Nanobody design against Rhodospirillum rubrum molybdenum cofactor guanylyltransferase

Target, molybdenum cofactor guanylyltransferase: MPARTDIACGLLAGGEGKRLGGVSKALVPIAGQPMAAWALDSVRRSVDVVALSVHAPDPALAVLGLPQVGDGPGPRLGPLAAVAALLDWAETRGAKRLLTLPVDTPFPPADLAERLTRALDQAAATADPRDPPVAVASFAGRRHNAVALWPVGGRVAAIAARLCRDGGGALRALLEEAGSIAVAFDDLGPEDPFLNVNTPEDLAQIRGLATTRLARRMARTHP

Starting nanobody, numbered sequentially along the chain: QVQLQESGGGLVQAGGSLRLSCAASGIISGFNPMAWYRQTPGKQRERIAIIVSEDNTEYVDSVKGRFTISRDDAKNTMYLQMNSLIPEDTAVYYCNLGIMRNLRLREFWGRGTQVTVSS

The predicted pose of the binder on its target:
Amino acid sequence: MPARTDIACGLLAGGEGKRLGGVSKALVPIAGQPMAAWALDSVRRSVDVVALSVHAPDPALAVLGLPQVGDGPGPRLGPLAAVAALLDWAETRGAKRLLTLPVDTPFPPADLAERLTRALDQAAATADPRDPPVAVASFAGRRHNAVALWPVGGRVAAIAARLCRDGGGALRALLEEAGSIAVAFDDLGPEDPFLNVNTPEDLAQIRGLATTRLARRMARTHP
Amino acid sequence: QVQLQESGGGLVQAGGSLRLSCAASGIISGFNPMAWYRQTPGKQRERIAIIVSEDNTEYVDSVKGRFTISRDDAKNTMYLQMNSLIPEDTAVYYCNLGIMRNLRLREFWGRGTQVTVSS
């Protein structure tokens, strides 16, 4: 029986700049698979359930075989609305924590969820249990606010809902009000594993990483 | 559909050289790892060389320094340059290509080409 993590994951697929070469970034092929499928593969063993975060349901994304979580009727309110909707979704799934990851960050560290969890567990030992902070990934002093582990079903969700009523905005506002801790991943090497795929050069690099990952799965012997 | 065809095998004297080719149809080879395996009767196929990119290759110790794997992406063809051949290199050599489909590794194989190194 697989161990429960009590973590739900939201893959962030919505928002501005979500197309590359006329194709949704989530669907850009990387070594024969959509970019979002690589992001899913990177996290699925660390979490209990995964959804795509979108503004509104998108039939083109159905090929990924994931539930889609809309960030609500009404105006686009940015990434804060995505997190608010995902927190509500995660609570209905009985999760205690929500992991967020952009689809255009397809190769996060393999221990992402574990390191963020450890940071929250350590912080909870000294904090009010009703008031845990958010753990945010960082590299070389750069915070990646969309790569985070959020407590579910408490004050963070309430702050997110209020900020959405006040017009939405950037994740920084939510993180500042809720309280956050940065978790450094600098020990993994010189390159930031959380950079988004935005350019043809970024795409070429990610395709090289995907090919290397495939090669590691090819067995040394066969019957 | 991916198809692989090996060529360039044959009989060669010890100390000689051969160049194996593997023509791939379909997928652009620059984004998929390719490998050479070999098999002697009664044994499992052994991976002897793998190429991820021009600058990212690996070899088993028994062929390192003697064999060179390469690929020509414009022709969708992988090569194995085999120098300083010894009788222990006698085997059927197989081309292999890895591709990710539906979050699962799929491997495709050629039919193999015989290499025989005589003393």

All structures and binding effects here are computed, and none is measured experimentally.

Design 1. Per the model, the binder substitutions P33A in CDR1 and G98A and L103D in CDR3 together probably lower affinity for the target. They remove a rigid proline, add a methyl group to a glycine and replace a hydrophobic side chain with an acid. Neither the starting nanobody nor this variant is placed reliably on the target, so contacts cannot explain the result, and no single substitution can be blamed. The starting sequence remains the parent, meaning the best design so far.

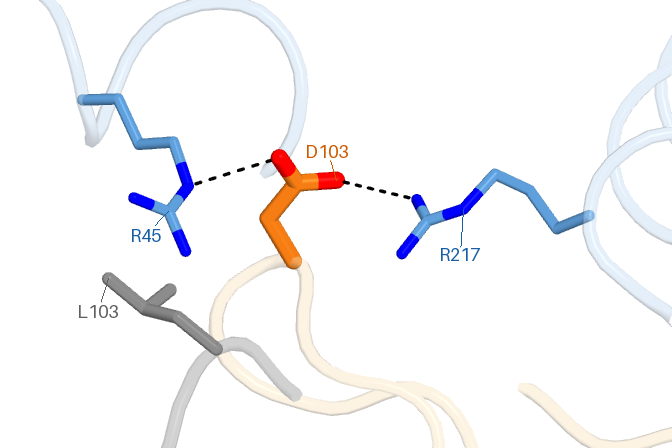
L103D near target R45 and R217, with the old binder laid onto the new pose and, as in all close-ups, the old side chain gray, the new one orange and target residues blue. Only one of the repeated predictions is pictured each time, with dashes for its possible hydrogen bonds; a bond that most other predictions lack is treated as absent in the text.

Design 2. The predicted effect of E54A, in the binder's CDR2, is favorable for binding. The parent has no dependable placement, and in the variant A54 makes no lasting contact with the target. Removing a negative charge may help the loop settle, but the contacts do not show why. E54A is carried forward.

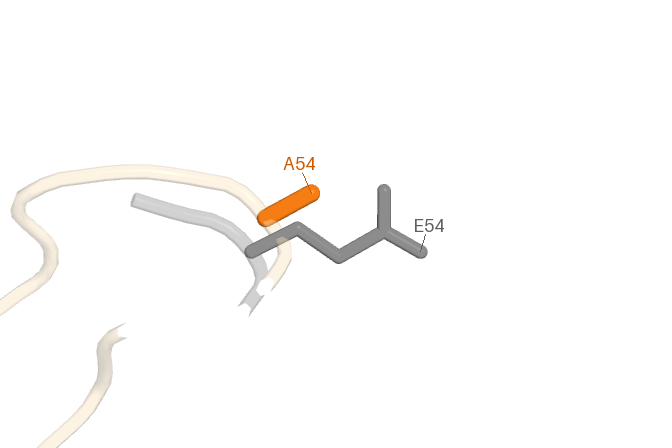
E54A, with no target residue close enough to be drawn.

Design 3. With L103G in CDR3, the binder is likely tighter than the parent in the model. Binder L103 hydrogen bonds through its backbone to target Q33 and rests against target A37, L40, D41 and R44. G103 only grazes target Q33, D41 and R217, and binder M100 loses its contact with target R217. The gain thus comes despite less contact. Possibly leucine fits poorly beside charged side chains, or glycine lets the loop adopt a better shape. L103G joins the parent.

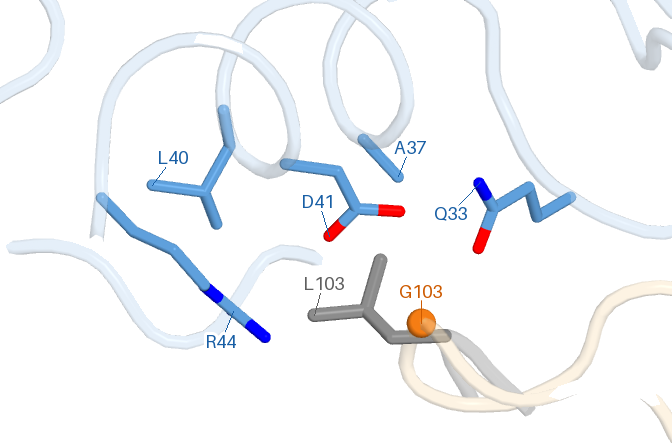
L103G beside target Q33, A37, L40, D41 and R44.

Design 4. F31Y in CDR1, compared with the parent, is predicted to preserve affinity. Both rings lie against target R207, and both residues hydrogen bond through the backbone to target T211. The added hydroxyl finds no partner on the target, which is consistent with its making little difference. The parent keeps F31.

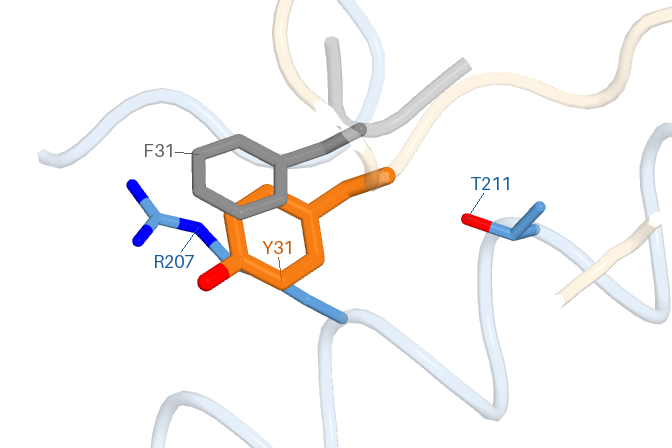
F31Y beside target R207 and T211.

Design 5. When M100W is introduced into CDR3, predicted binding is greatly weakened. Binder M100 lies against target Q33, W38 and L214, and its backbone hydrogen bonds to that of target A31. With tryptophan, the model can no longer place the binder reliably. A plausible reading is that this partly hydrophobic site accepts a flexible methionine but cannot accommodate the large, rigid indole. M100W is dropped.

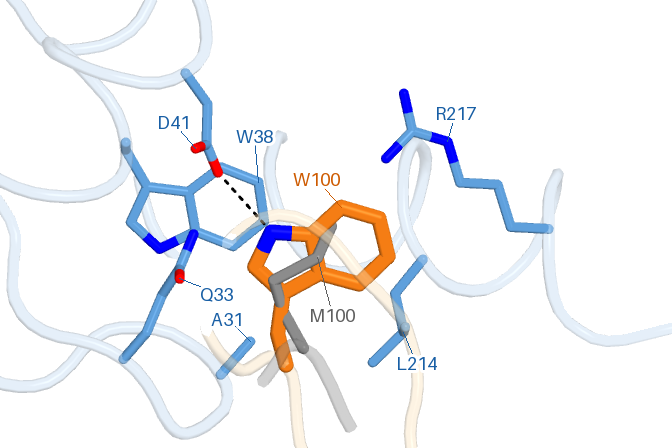
M100W among target A31, Q33, W38, D41, L214 and R217.

Design 6. Per the model, V52A and S53D in CDR2, together with M100F in CDR3, probably boost affinity. Binder V52 touches target T211 and T212, while the smaller A52 touches only T211. Binder S53 has no stable contact, whereas D53 forms a salt bridge with target R207, hydrogen bonds to the backbone of target A31 and rests against both. Binder F100 gives up methionine's backbone bond to target A31, keeps target Q33, W38 and L214, and adds target G32 and R217.

The surrounding interface shifts too. Binder F31 leaves target R207 and T211 and pairs its backbone with that of target G32, and binder P33 loses target T211. Framework R47 of the binder now meets target A215 and hydrogen bonds to the backbone of target A219. The new charge pair and an aromatic ring next to target W38 are both plausible sources of the gain, but this design cannot separate their contributions. All three substitutions are carried forward.

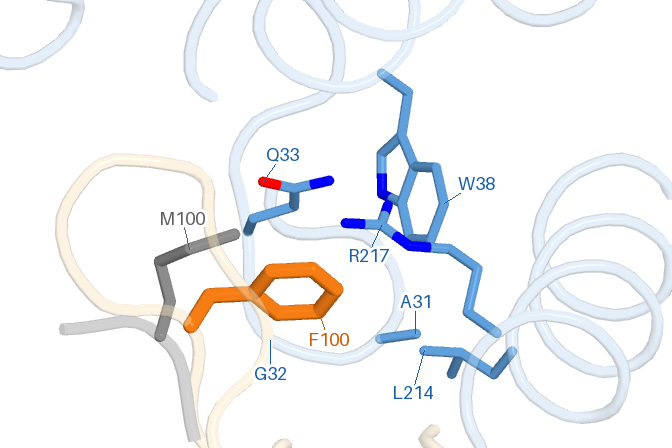
M100F among target A31, G32, Q33, W38, L214 and R217, with the old binder laid onto the new pose.

Design 7. The predicted effect of F100Y in CDR3 is strongly unfavorable for binding. Binder F100 nestles among target G32, Q33, W38, L214 and R217, while the tyrosine variant has no trustworthy placement. The only chemical difference is a hydroxyl at the ring's tip, which suggests that the site lacks room for it or makes it costly to strip of water. F100 stays.

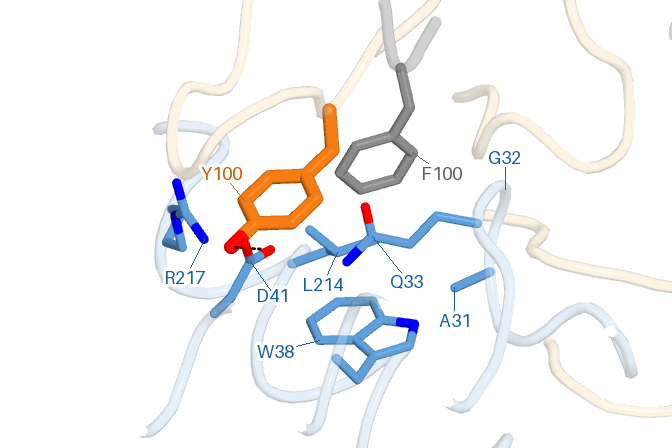
F100Y among target A31, G32, Q33, W38, D41, L214 and R217.

Design 8. With E58N in CDR2, the binder is likely far looser than the parent in the model. Binder E58 lies against target T212 and hydrogen bonds to it, and with asparagine the binding mode becomes uncertain. Asparagine is shorter and uncharged, so it may fail to reach the threonine hydroxyl or accept its hydrogen bond less well. The parent keeps E58.

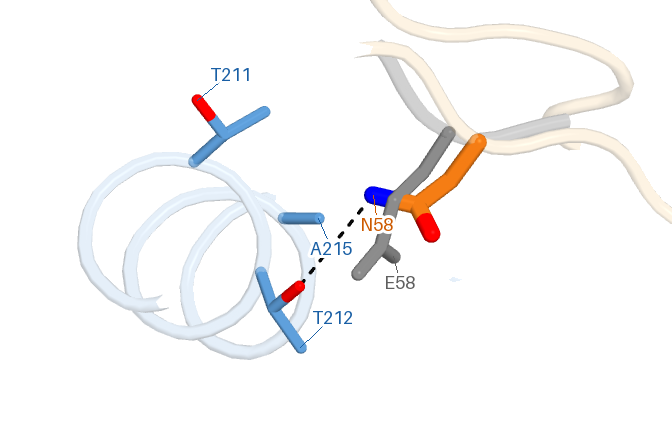
E58N beside target T211, T212 and A215.

Design 9. I50G in CDR2, compared with the parent, is predicted to reduce affinity sharply. Binder I50 presses against L214 on the target helix that also carries T211 and T212. The glycine variant cannot be docked with confidence. Deleting the side chain probably leaves a gap in a hydrophobic contact and may also loosen the binder's own strand. I50G is dropped.

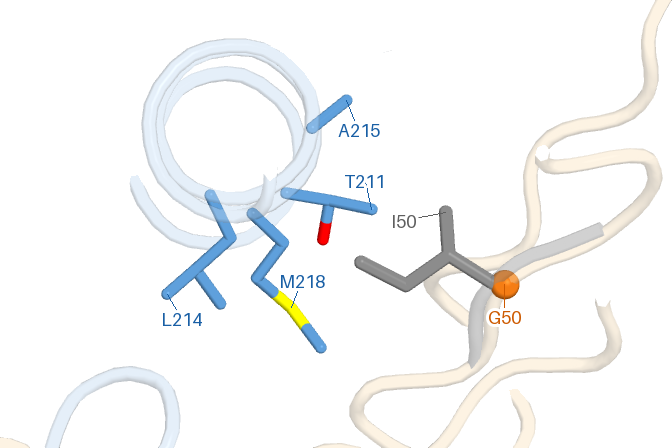
I50G near target T211, L214, A215 and M218, with the variant laid onto the earlier design's pose.

Design 10. When D55G is introduced into CDR2, predicted binding is improved. Neither aspartate nor glycine holds a contact with the target, and the only change elsewhere is that binder R47 loses its hydrogen bond to the backbone of target A219. The contacts do not explain the gain. Glycine may ease the turn that presents binder D53, or shedding the charge may help. D55G joins the parent.

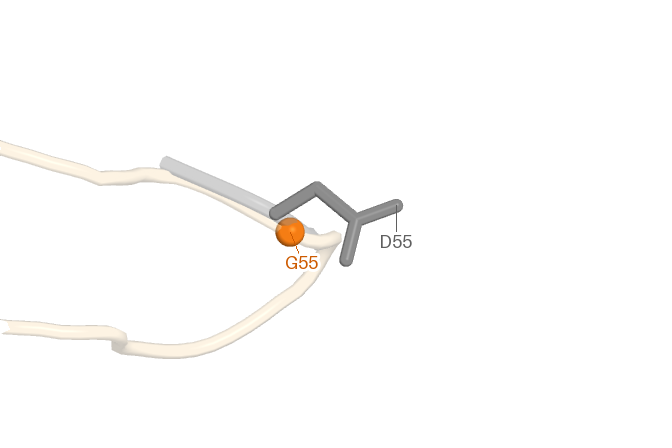
D55G, with no target residue near enough to be shown.

Design 11. Per the model, I50M in CDR2 probably lowers affinity. In this parent, binder I50 contacts target L214 and A215. Methionine keeps both and also reaches target T211 and M218, but binder E58 no longer rests against target T212. The longer, more flexible chain may fill the space less snugly and disturb its neighbor. Together with I50G, this suggests that the position needs hydrophobic bulk in a compact shape. I50 stays.

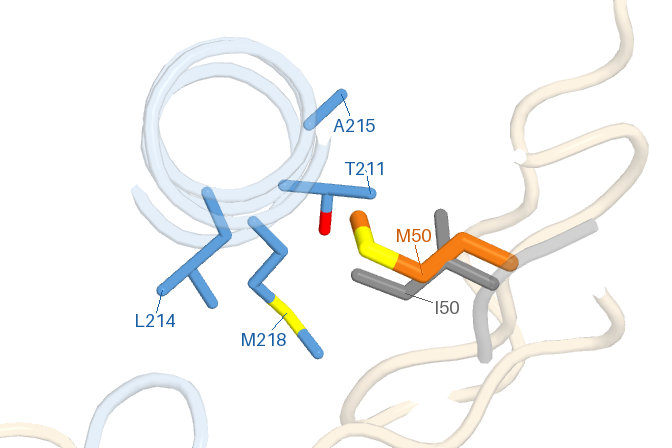
I50M beside target T211, L214, A215 and M218.

Design 12. The predicted effect of F100Y, now on the parent carrying D55G, is strongly unfavorable for binding. Binder F100 contacts target G32, Q33, W38 and L214. Y100 keeps the last three, loses G32, and both touches and hydrogen bonds to target R217. Binder Q44 also picks up target P223, and binder I50 picks up target M218. These additions do not account for the loss, though the hydroxyl may shift the ring from its preferred seat at a cost the new bond cannot repay. The parent keeps F100.

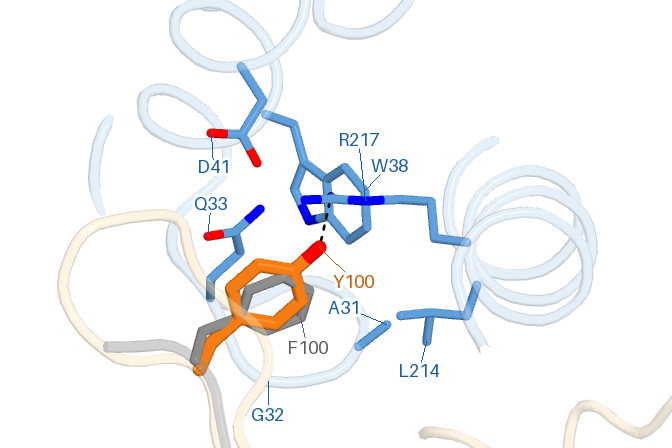
F100Y in the D55G background, among target A31, G32, Q33, W38, D41, L214 and R217.

Design 13. With D53I in CDR2, the binder is likely much looser than the parent in the model. Binder D53 forms the salt bridge with target R207 and the hydrogen bond to the backbone of target A31. An isoleucine side chain can make neither, and the variant has no reliable placement. This supports a real role for the aspartate, although a bulky, branched replacement may also crowd the site. D53 stays.

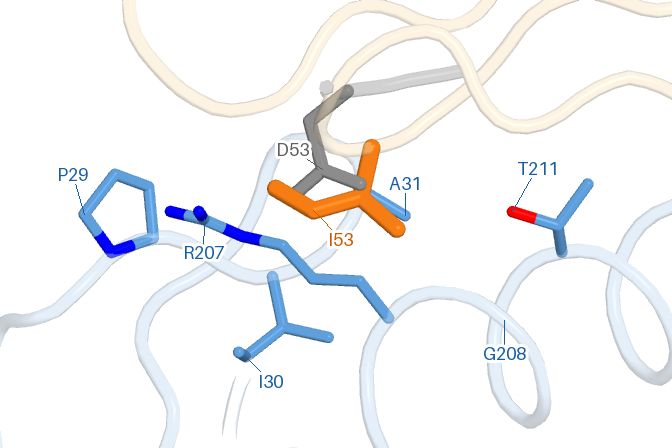
D53I near target P29, I30, A31, R207, G208 and T211, with the variant laid onto the earlier design's pose.

Design 14. E107Q in CDR3, compared with the parent, is predicted to enhance affinity. Binder E107 only brushes target M218 and H222, and Q107 brushes M218 alone. The larger changes lie elsewhere: binder Y37 gains contact with target T221, and binder I50 with target M218. Binder Q44 loses its contact and hydrogen bond with target T221, and binder R45 loses its backbone pairing with target H222. Neutralizing this edge position may let the target's C-terminal tail settle differently on the framework, though that is an indirect inference. E107Q is carried forward.

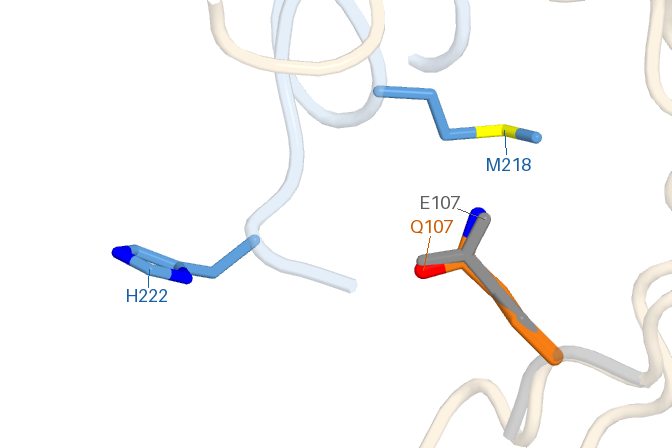
E107Q near target M218 and H222.

Design 15. When N56Q is introduced into CDR2, predicted binding is greatly weakened. Binder N56 sits against target T211, and the glutamine variant cannot be positioned with confidence. The amide is retained, so the extra methylene may crowd the helix, or the turn may depend on backbone angles that asparagine adopts more readily. The parent keeps N56.

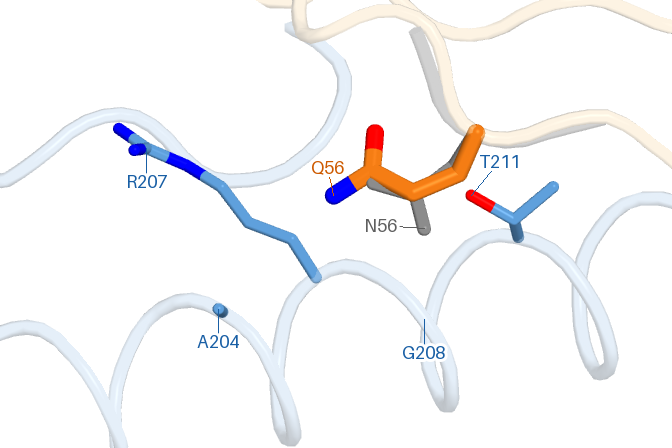
N56Q near target A204, R207, G208 and T211, with the variant laid onto the earlier design's pose.

Design 16. Per the model, F100S in CDR3 probably lowers affinity by a large margin. Binder F100 lies against target G32, Q33 and W38, and with serine no dependable complex emerges. A small polar side chain presumably leaves the space beside W38 unfilled. F100S is dropped.

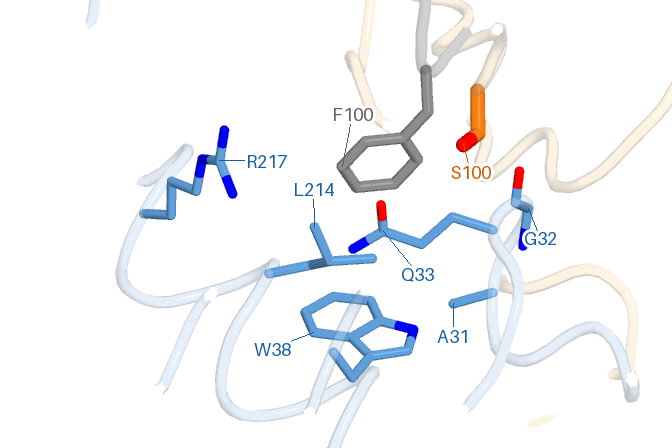
F100S near target A31, G32, Q33, W38, L214 and R217, with the variant laid onto the earlier design's pose.

The best design overall is design 14, which carries V52A, S53D, E54A, D55G, M100F, L103G and E107Q. It is predicted to bind far better than the starting nanobody, and its modelled interface is confident.

Final sequence: QVQLQESGGGLVQAGGSLRLSCAASGIISGFNPMAWYRQTPGKQRERIAIIADAGNTEYVDSVKGRFTISRDDAKNTMYLQMNSLIPEDTAVYYCNLGIFRNGRLRQFWGRGTQVTVSS

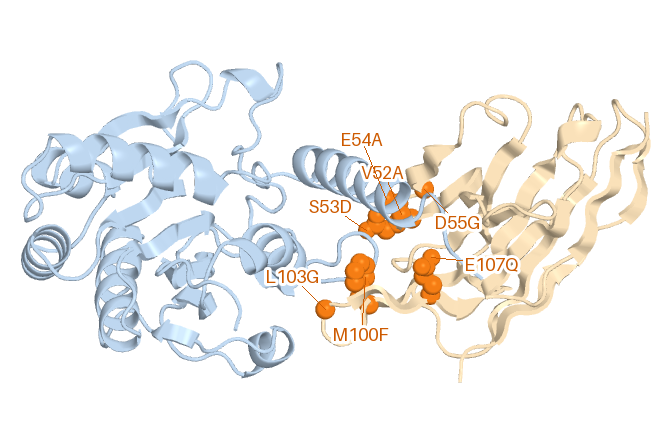
The whole final complex, with the target pale blue, the binder pale orange and the side chains that differ from the start as orange spheres.

The predictions favor a binder that grips both the target's P29–Q33 loop, with nearby W38, and its R207–M218 helix and following tail. At the loop, they favor phenylalanine at binder position 100, a nonpolar ring that lies against target G32, Q33 and W38. Serine and tyrosine there are strongly disfavored, as is tryptophan relative to methionine. Binder F31 touches target P29 and pairs its backbone with target G32; tyrosine at 31 is neutral, but is tested only in an earlier arrangement of the interface. Aspartate at binder 53 links the loop and helix through target A31 and R207, and isoleucine is a poor replacement.

Along the helix, the predictions favor a compact hydrophobic isoleucine at binder 50 against target L214, A215 and M218, the short amide of binder N56 against target T211, and the carboxylate of binder E58 reaching target T212. Removing or lengthening the side chain at 50, lengthening it at 56 and swapping in asparagine at 58 are changes to avoid. Binder A52 and P33 also touch this helix, while binder Y37, R45, R47, L105 and W109 cover the target stretch from A215 to T221, though none of these is tested alone.

At the margins, the predictions favor alanine at binder 54, glycine at 55 and 103, and glutamine at 107. Three of these remove an acid that makes little or no contact, so charge seems most useful where it has a partner. Extra contacts alone are a poor guide, since I50M and F100Y both add some and still lower predicted affinity.